Student: The target is the mannitol-specific phosphotransferase enzyme IIA component from Bacillota: MNISNECTYFNLDSMQKMEAIKLAGEKLLENGFIEEAYIQSMLDKEKTDLTYIGNGIAIPHGLNDAKQYVKKSGIVLLHFPEGIDYDENKVFLMIGIAGKDDDHLEILQDIAIKLSEMDFVNSLLSSETKEEFITLFNS

The starting nanobody, numbered sequentially along its chain, is: QVQLQESGGGLVQAGGSLRLSCAASGSSISRALAGWYRQAPGKQREFVAISDSDDTRYAGSVKGRFTISRDNAKNTVYLQMNSLEPEDTAVYYCNVVTQYGPYWGQGTQVTVSA

Here is the predicted structure of the unmutated complex.
Amino acid sequence: MNISNECTYFNLDSMQKMEAIKLAGEKLLENGFIEEAYIQSMLDKEKTDLTYIGNGIAIPHGLNDAKQYVKKSGIVLLHFPEGIDYDENKVFLMIGIAGKDDDHLEILQDIAIKLSEMDFVNSLLSSETKEEFITLFNS
Amino acid sequence: QVQLQESGGGLVQAGGSLRLSCAASGSSISRALAGWYRQAPGKQREFVAISDSDDTRYAGSVKGRFTISRDNAKNTVYLQMNSLEPEDTAVYYCNVVTQYGPYWGQGTQVTVSA
């Protein structure tokens, strides 16, 4: 899964967990991936499943029954250099996910495997520029 | 620390069935993304099945034949494999994405004879 410059939000100020998830949804909406109703489903998903996947990474996404509100598959990436409190954890990278039809678990799977190696994640989070970050993420 | 223990593999004739189990310790699977992958000799590890609490997805080659499930009380993920074919021969791995990150089991061998 590749990410574009337009879908990457680098060096964001820290904020509350649910504000960050809502922001991820708003960026999915702005980039044409979803209808607005999907955002509430992302907030509701936090009640049922883990969206924190270790290594300072979160993958907020909607419930299965909200896939009707996905216009096209895509991701947005929010980088929090100071981290945000995410329950008992700290998140530095939040990836908002919209999957059309049955794509969302495949996208979640790809991201979870890609970011499972701590050395790769540490290199990614050590990026000093947006361009460096995107290049490494897409490698 | 999280540990995953797969079991249930073995030798089976084509058309037969096996049920794989992946017992987790050290973290609950109830809210986790959990899945099954396999690696045949000389090939890369490939996706088989994945689920969360809400949805499931299967590789096209196993859809309709394999079923992923979980028992949260036993903290265990299952893969029911029916109508097995020789092409299903592989080491099968459990993957669970916990609050501490992703973990893999040691693998269990499935061998399907013609």

Tutor: All structures and binding changes here come from computational predictions, not measurements.

Student: Binder Leu33 rests against target Leu108, and binder Tyr100 grazes target Gly54. Does p.Leu33Pro/p.Tyr100Asn lose or gain affinity relative to the start?

Tutor: It loses predicted affinity, so the start remains the incumbent. The mutant cannot be placed reliably. Proline may distort CDR1, but neither mutation is tested alone.

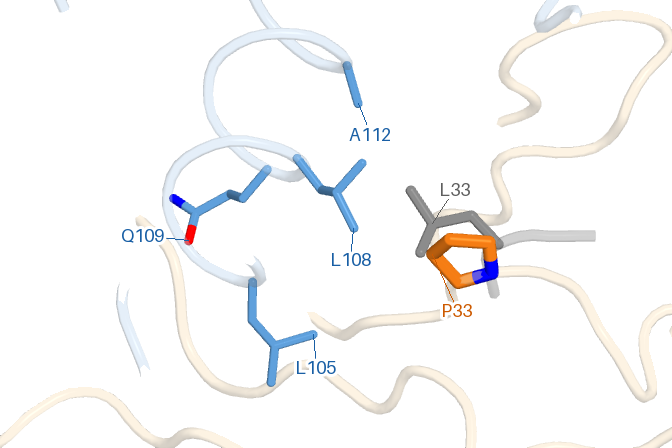
The p.Leu33Pro site with target Leu105, Leu108, Gln109 and Ala112 (old side chain gray, new orange, target blue). These views use one predicted model apiece and draw its polar contacts as dashes; the description keeps to bonds found in a majority of the models.

Student: Binder Arg31 lies along target Thr48, Asp49 and Leu50, hydrogen-bonding to the backbone at Glu46, Asp49 and Leu50. Does p.Arg31Gly sacrifice binding strength?

Tutor: No, predicted strength is roughly preserved, and the incumbent stays. Glycine only brushes target Asp49, and binder Ser53 loses its backbone bond to that residue. Arginine's network seems more dispensable than it looks.

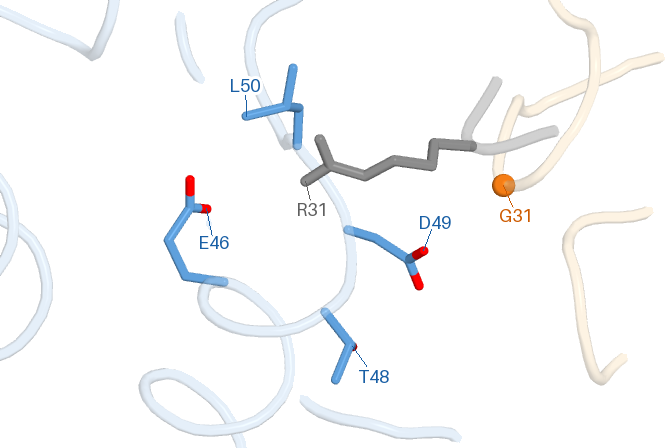
The p.Arg31Gly site with target Glu46, Thr48, Asp49 and Leu50.

Student: In CDR2, Arg57 forms a salt bridge with target Glu106, touches Leu105 and bonds to the Asp102 backbone. Does p.Arg57Lys favour or disfavour binding?

Tutor: It favours predicted binding and is carried forward. Lysine touches all three target residues and bridges to both Asp103 and Glu106, suggesting that its charge fits this acidic patch better.

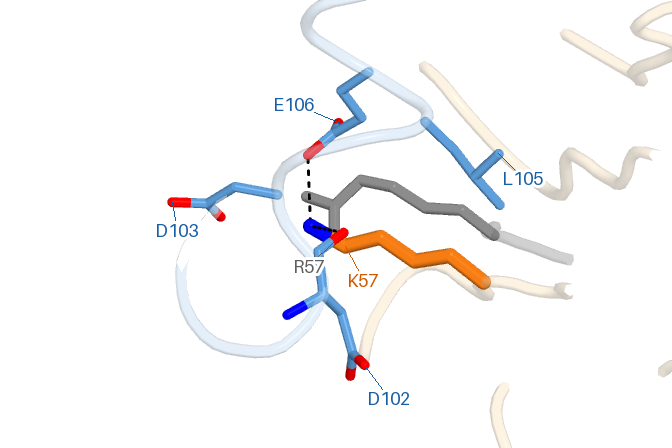
The p.Arg57Lys site with target Asp102, Asp103, Leu105 and Glu106.

Student: Binder Ile50 contacts target Leu105 and Gln109, and binder Asn95 hydrogen-bonds to that glutamine. Does p.Ile50Val/p.Asn95Leu lose or gain affinity?

Tutor: It gains predicted affinity, and both mutations join the incumbent. Val50 keeps the same partners, while Leu95 lies against target Gln109 and Ile113. Nonpolar packing on this helix may outweigh the lost bond, though the credit cannot be divided.

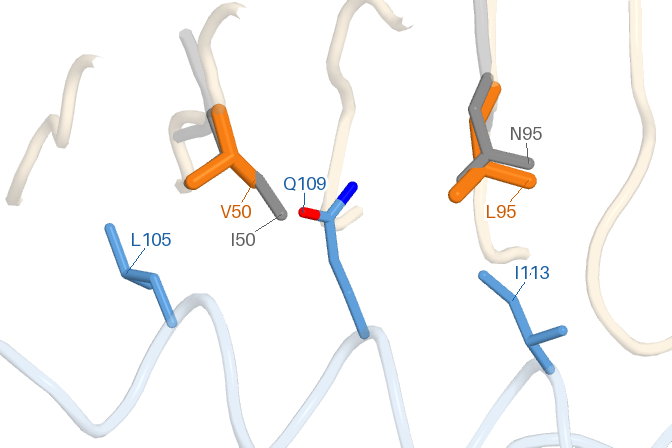
The p.Ile50Val/p.Asn95Leu sites with target Leu105, Gln109 and Ile113.

Student: In CDR3, Pro102 sits against target Ser116. Does p.Pro102Phe cost binding strength?

Tutor: Yes, predicted strength falls sharply, and the mutant is dropped. No dependable binding arrangement emerges. The aromatic ring may be too bulky here.

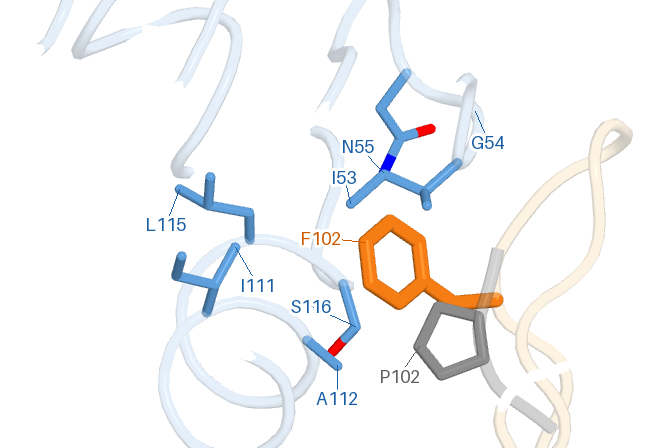
The p.Pro102Phe site with target residues including Ile53, Ala112 and Ser116.

Student: Binder Ser51 only skims target Leu105. Comment on whether p.Ser51Asp favours or disfavours binding.

Tutor: It disfavours modelled binding, so serine stays. Aspartate finds no lasting partner. Binder Arg31 and Asp55 gain salt bridges to target Asp49 and Lys67 respectively, but Arg31 loses its packing against target Thr48 and its bonds to the Glu46 and Asp49 backbones. The harm may be indirect.

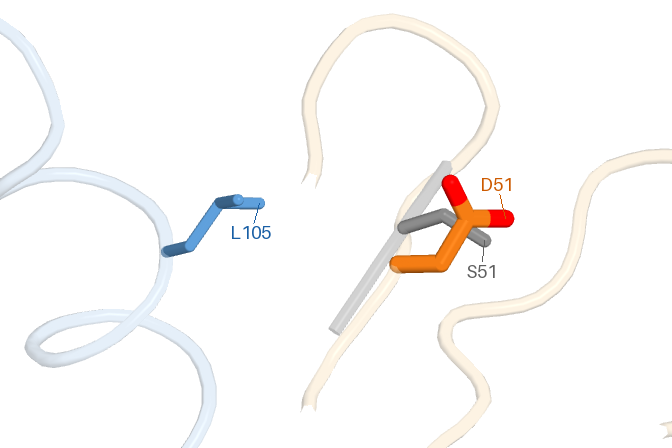
The p.Ser51Asp site with target Leu105.

Student: Binder Arg31 hydrogen-bonds along the target backbone between Glu46 and Leu50, and binder Ser51 still skims target Leu105. Does affinity fall or rise with p.Arg31Lys/p.Ser51Gly?

Tutor: Predicted affinity falls steeply, and neither is kept. Lys31 touches target Thr48 and Asp49 without those bonds, and Gly51 has no stable contact. Since position 31 tolerates glycine in the starting design, a loosened CDR2 is plausible but unproven.

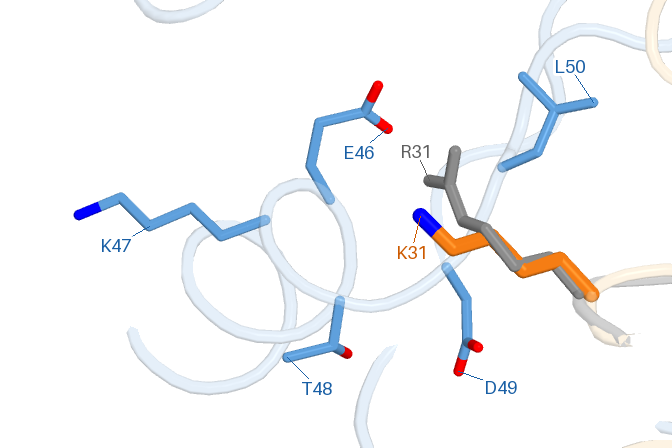
The p.Arg31Lys site with target Glu46 through Leu50.

Student: Binder Thr56 has marginal contact with target Leu105. Does p.Thr56Met sacrifice strength?

Tutor: No, computed strength is about the same, and the incumbent stands. Methionine hardly reaches that leucine either, which probably explains the lack of benefit. Binder Arg31 also slips off target Leu50.

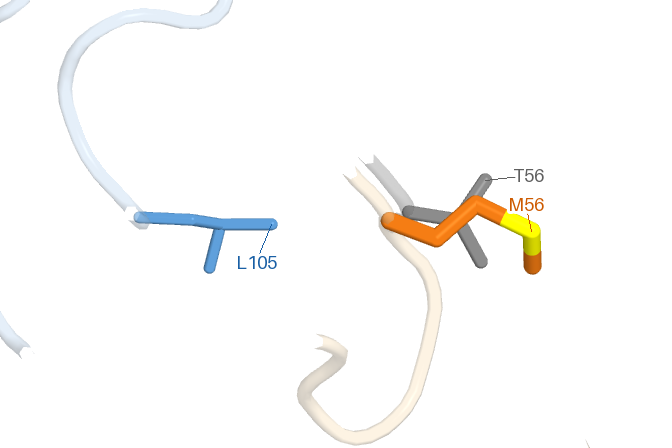
The p.Thr56Met site with target Leu105.

Student: Back at binder Pro102, beside target Ser116, does p.Pro102Arg favour or disfavour binding?

Tutor: It strongly disfavours predicted binding and is discarded. Its placement is uncertain, but as with phenylalanine, size may be the problem.

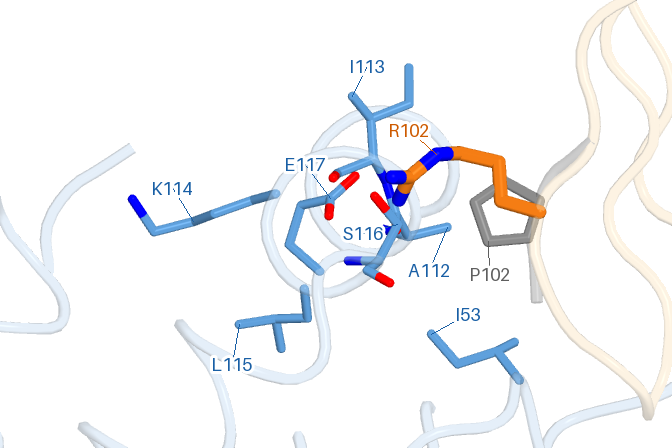
The p.Pro102Arg mutant laid onto the earlier design's pose, with target Ile53 and Ala112 through Glu117.

Student: Binder Arg31 bonds to the target backbone around Thr48, while binder Asp55 touches target Asn64 and Leu105, near the like-charged Asp102. Does p.Arg31Gln/p.Asp55Ser lose or gain affinity?

Tutor: It loses predicted affinity, so both are left behind. Gln31 retains only the bond to target Thr48, and binder Ser53 loses its backbone bond to target Asp49. Ser55 still touches target Leu105, and both it and the binder's Asp54 backbone bond to target Asn64. These gains apparently fall short, though neither mutation can be blamed alone.

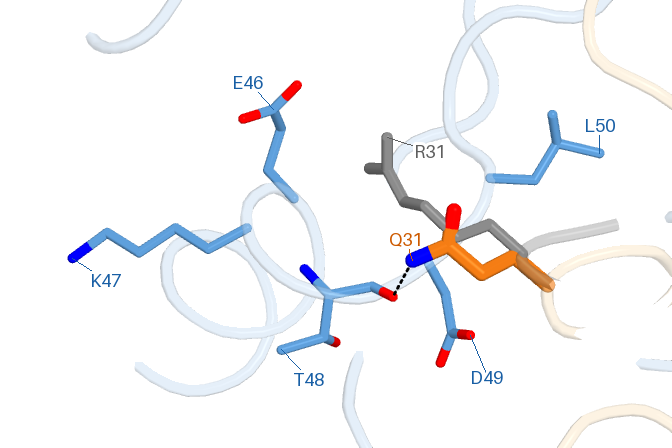
The p.Arg31Gln site with target Glu46 through Leu50.

Student: Binder Ser53 hydrogen-bonds to target Asp49 through side chain and backbone, and binder Asp54 bonds to the target's Asn64 backbone. Does p.Ser53Pro/p.Asp54Tyr give up strength?

Tutor: Yes, a great deal in the prediction, so the incumbent holds. Without a trustworthy pose, I can only suggest that the CDR2 turn is disrupted.

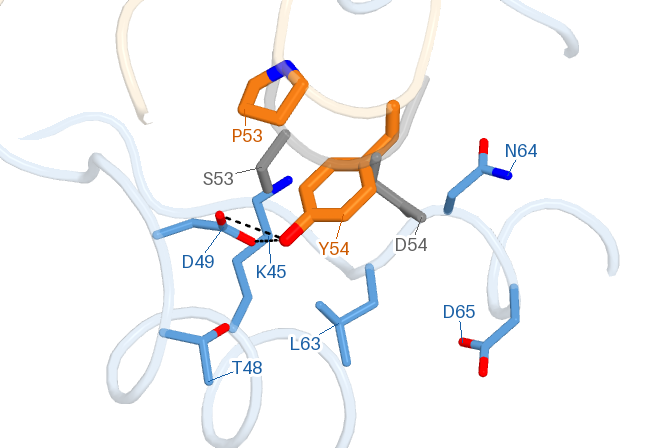
The p.Ser53Pro/p.Asp54Tyr sites with target residues including Lys45, Asp49 and Asn64.

Student: Binder Gln99 pairs backbone to backbone with target Gly54. Is p.Gln99Leu favourable or unfavourable for binding?

Tutor: It is predicted to be very unfavourable, and glutamine stays. Leucine leans on target Leu50, but the backbone bond is gone, perhaps because CDR3 shifts.

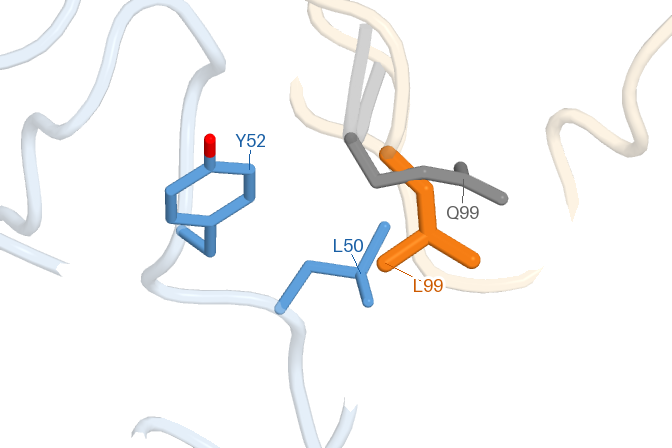
The p.Gln99Leu site with target Leu50 and Tyr52.

Student: Given binder Ser53's bonds to target Asp49, does p.Ser53Pro alone lose or gain affinity?

Tutor: It loses heavily in predicted affinity and is rejected, with no reliable pose. This mutation is therefore harmful even without p.Asp54Tyr. Proline has neither a hydroxyl nor a backbone NH to donate a bond, and its ring may strain the turn.

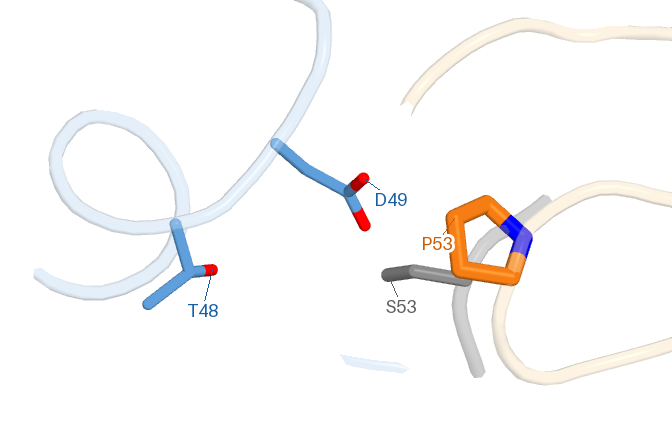
The p.Ser53Pro site with target Thr48 and Asp49.

Student: Binder Pro102 still rests on target Ser116. Does p.Pro102Thr sacrifice strength?

Tutor: No, predicted strength improves greatly, making this the incumbent. Threonine nestles against target Ala112 and Ser116 and hydrogen-bonds to the Ala112 backbone. A compact donor seems to fit where phenylalanine and arginine do not. Elsewhere, binder Asp55 gains a bond to target Asn64, while binder Arg31 releases target Glu46 and Leu50.

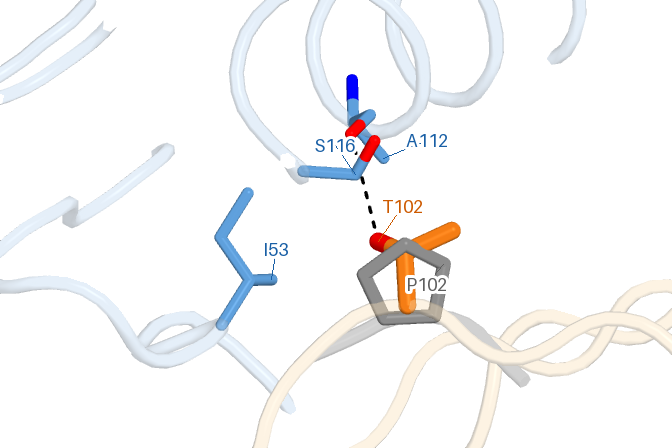
The p.Pro102Thr site with target Ile53, Ala112 and Ser116.

Student: Binder Asp52 contacts target Leu105, and binder Tyr100 grazes target Ile53 and Gly54. Does p.Asp52Leu/p.Tyr100Ser favour or disfavour binding?

Tutor: It disfavours computed binding and is not kept. The nanobody sits differently, with Leu52 against target Gln109 and Ile113, and Ser100 against target Asn64. Leucine may favour another nonpolar surface, but either mutation could drive the move.

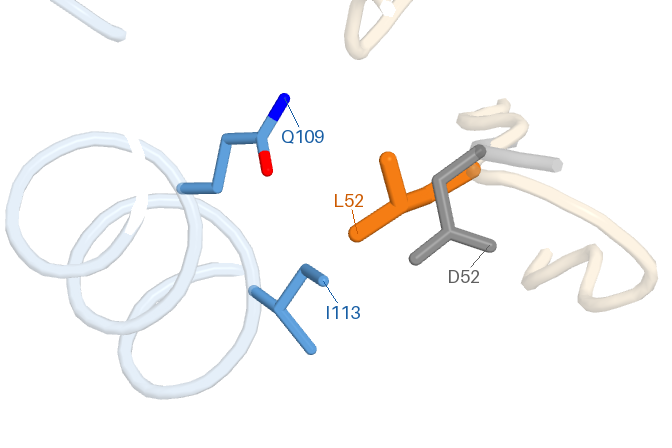
The p.Asp52Leu site with target Gln109 and Ile113, the old binder laid onto the new pose.

Student: In CDR1, Ser30 has no persistent target contact. Does p.Ser30Arg lose or gain affinity?

Tutor: Neither gain nor loss is predicted, so serine remains. Arginine finds no steady partner either, presumably because it lies outside the interface.

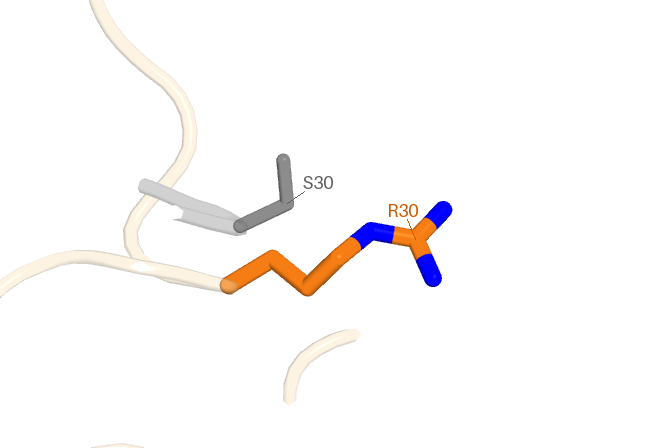
The p.Ser30Arg site, with no target residue close enough to draw.

Student: Binder Tyr100 lightly brushes target Ile53 and Gly54. Does p.Tyr100Gln cost strength?

Tutor: No, modelled strength is essentially preserved, and the incumbent stays. Glutamine makes the same faint contacts, while binder Leu95 regains contact with target Gln109. The ring appears to contribute little.

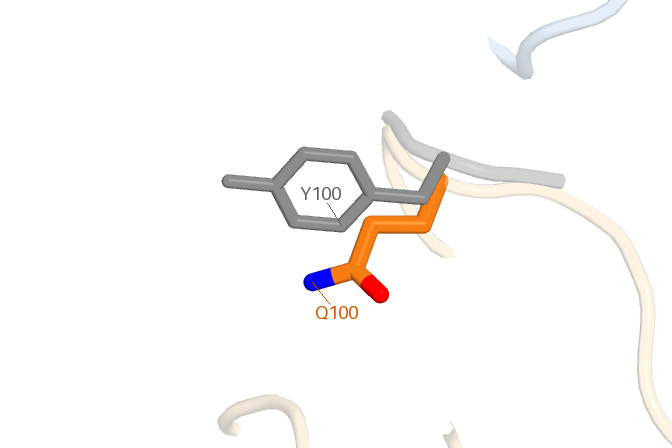
The p.Tyr100Gln site, with no target residue near enough to show.

Student: Which design is best overall?

Tutor: The one carrying p.Ile50Val/p.Arg57Lys/p.Asn95Leu/p.Pro102Thr is predicted to bind far better than the start, with moderate confidence in its interface: QVQLQESGGGLVQAGGSLRLSCAASGSSISRALAGWYRQAPGKQREFVAVSDSDDTKYAGSVKGRFTISRDNAKNTVYLQMNSLEPEDTAVYYCLVVTQYGTYWGQGTQVTVSA

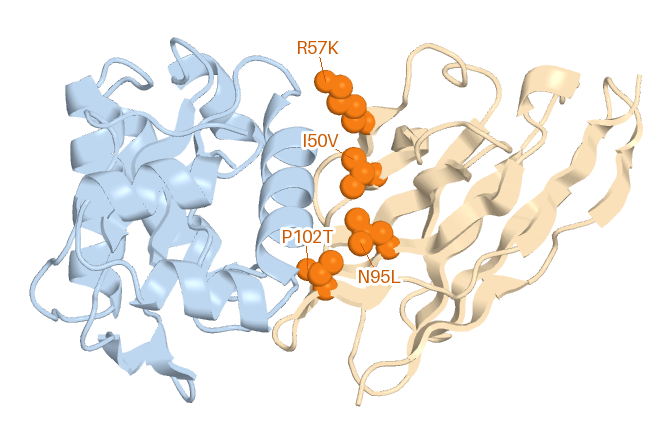
The whole final complex, target pale blue and binder pale orange, with side chains that differ from the start as orange spheres.

Student: What does this target want from a binder?

Tutor: The predictions favour nonpolar cover along the target helix from Leu105 to Ile113, supplied by binder Leu33, Phe47, Val50, Leu95, Val97 and Trp104, with binder Tyr37 hydrogen-bonding to target Gln109. At one end, they favour lysine at binder position 57 to pair with target Asp103 and Glu106. At the other, they favour a small donor, threonine, at binder position 102 for the target's Ala112 backbone.

They also favour keeping binder Gln99, whose backbone meets target Gly54, and the small polar CDR2 residues from Ser51 to Asp55. Binder positions 30, 56 and 100 look tolerant, while the evidence at 31 is mixed. They argue against bulk at binder position 102, proline at 53, aspartate at 51 and leucine at 99.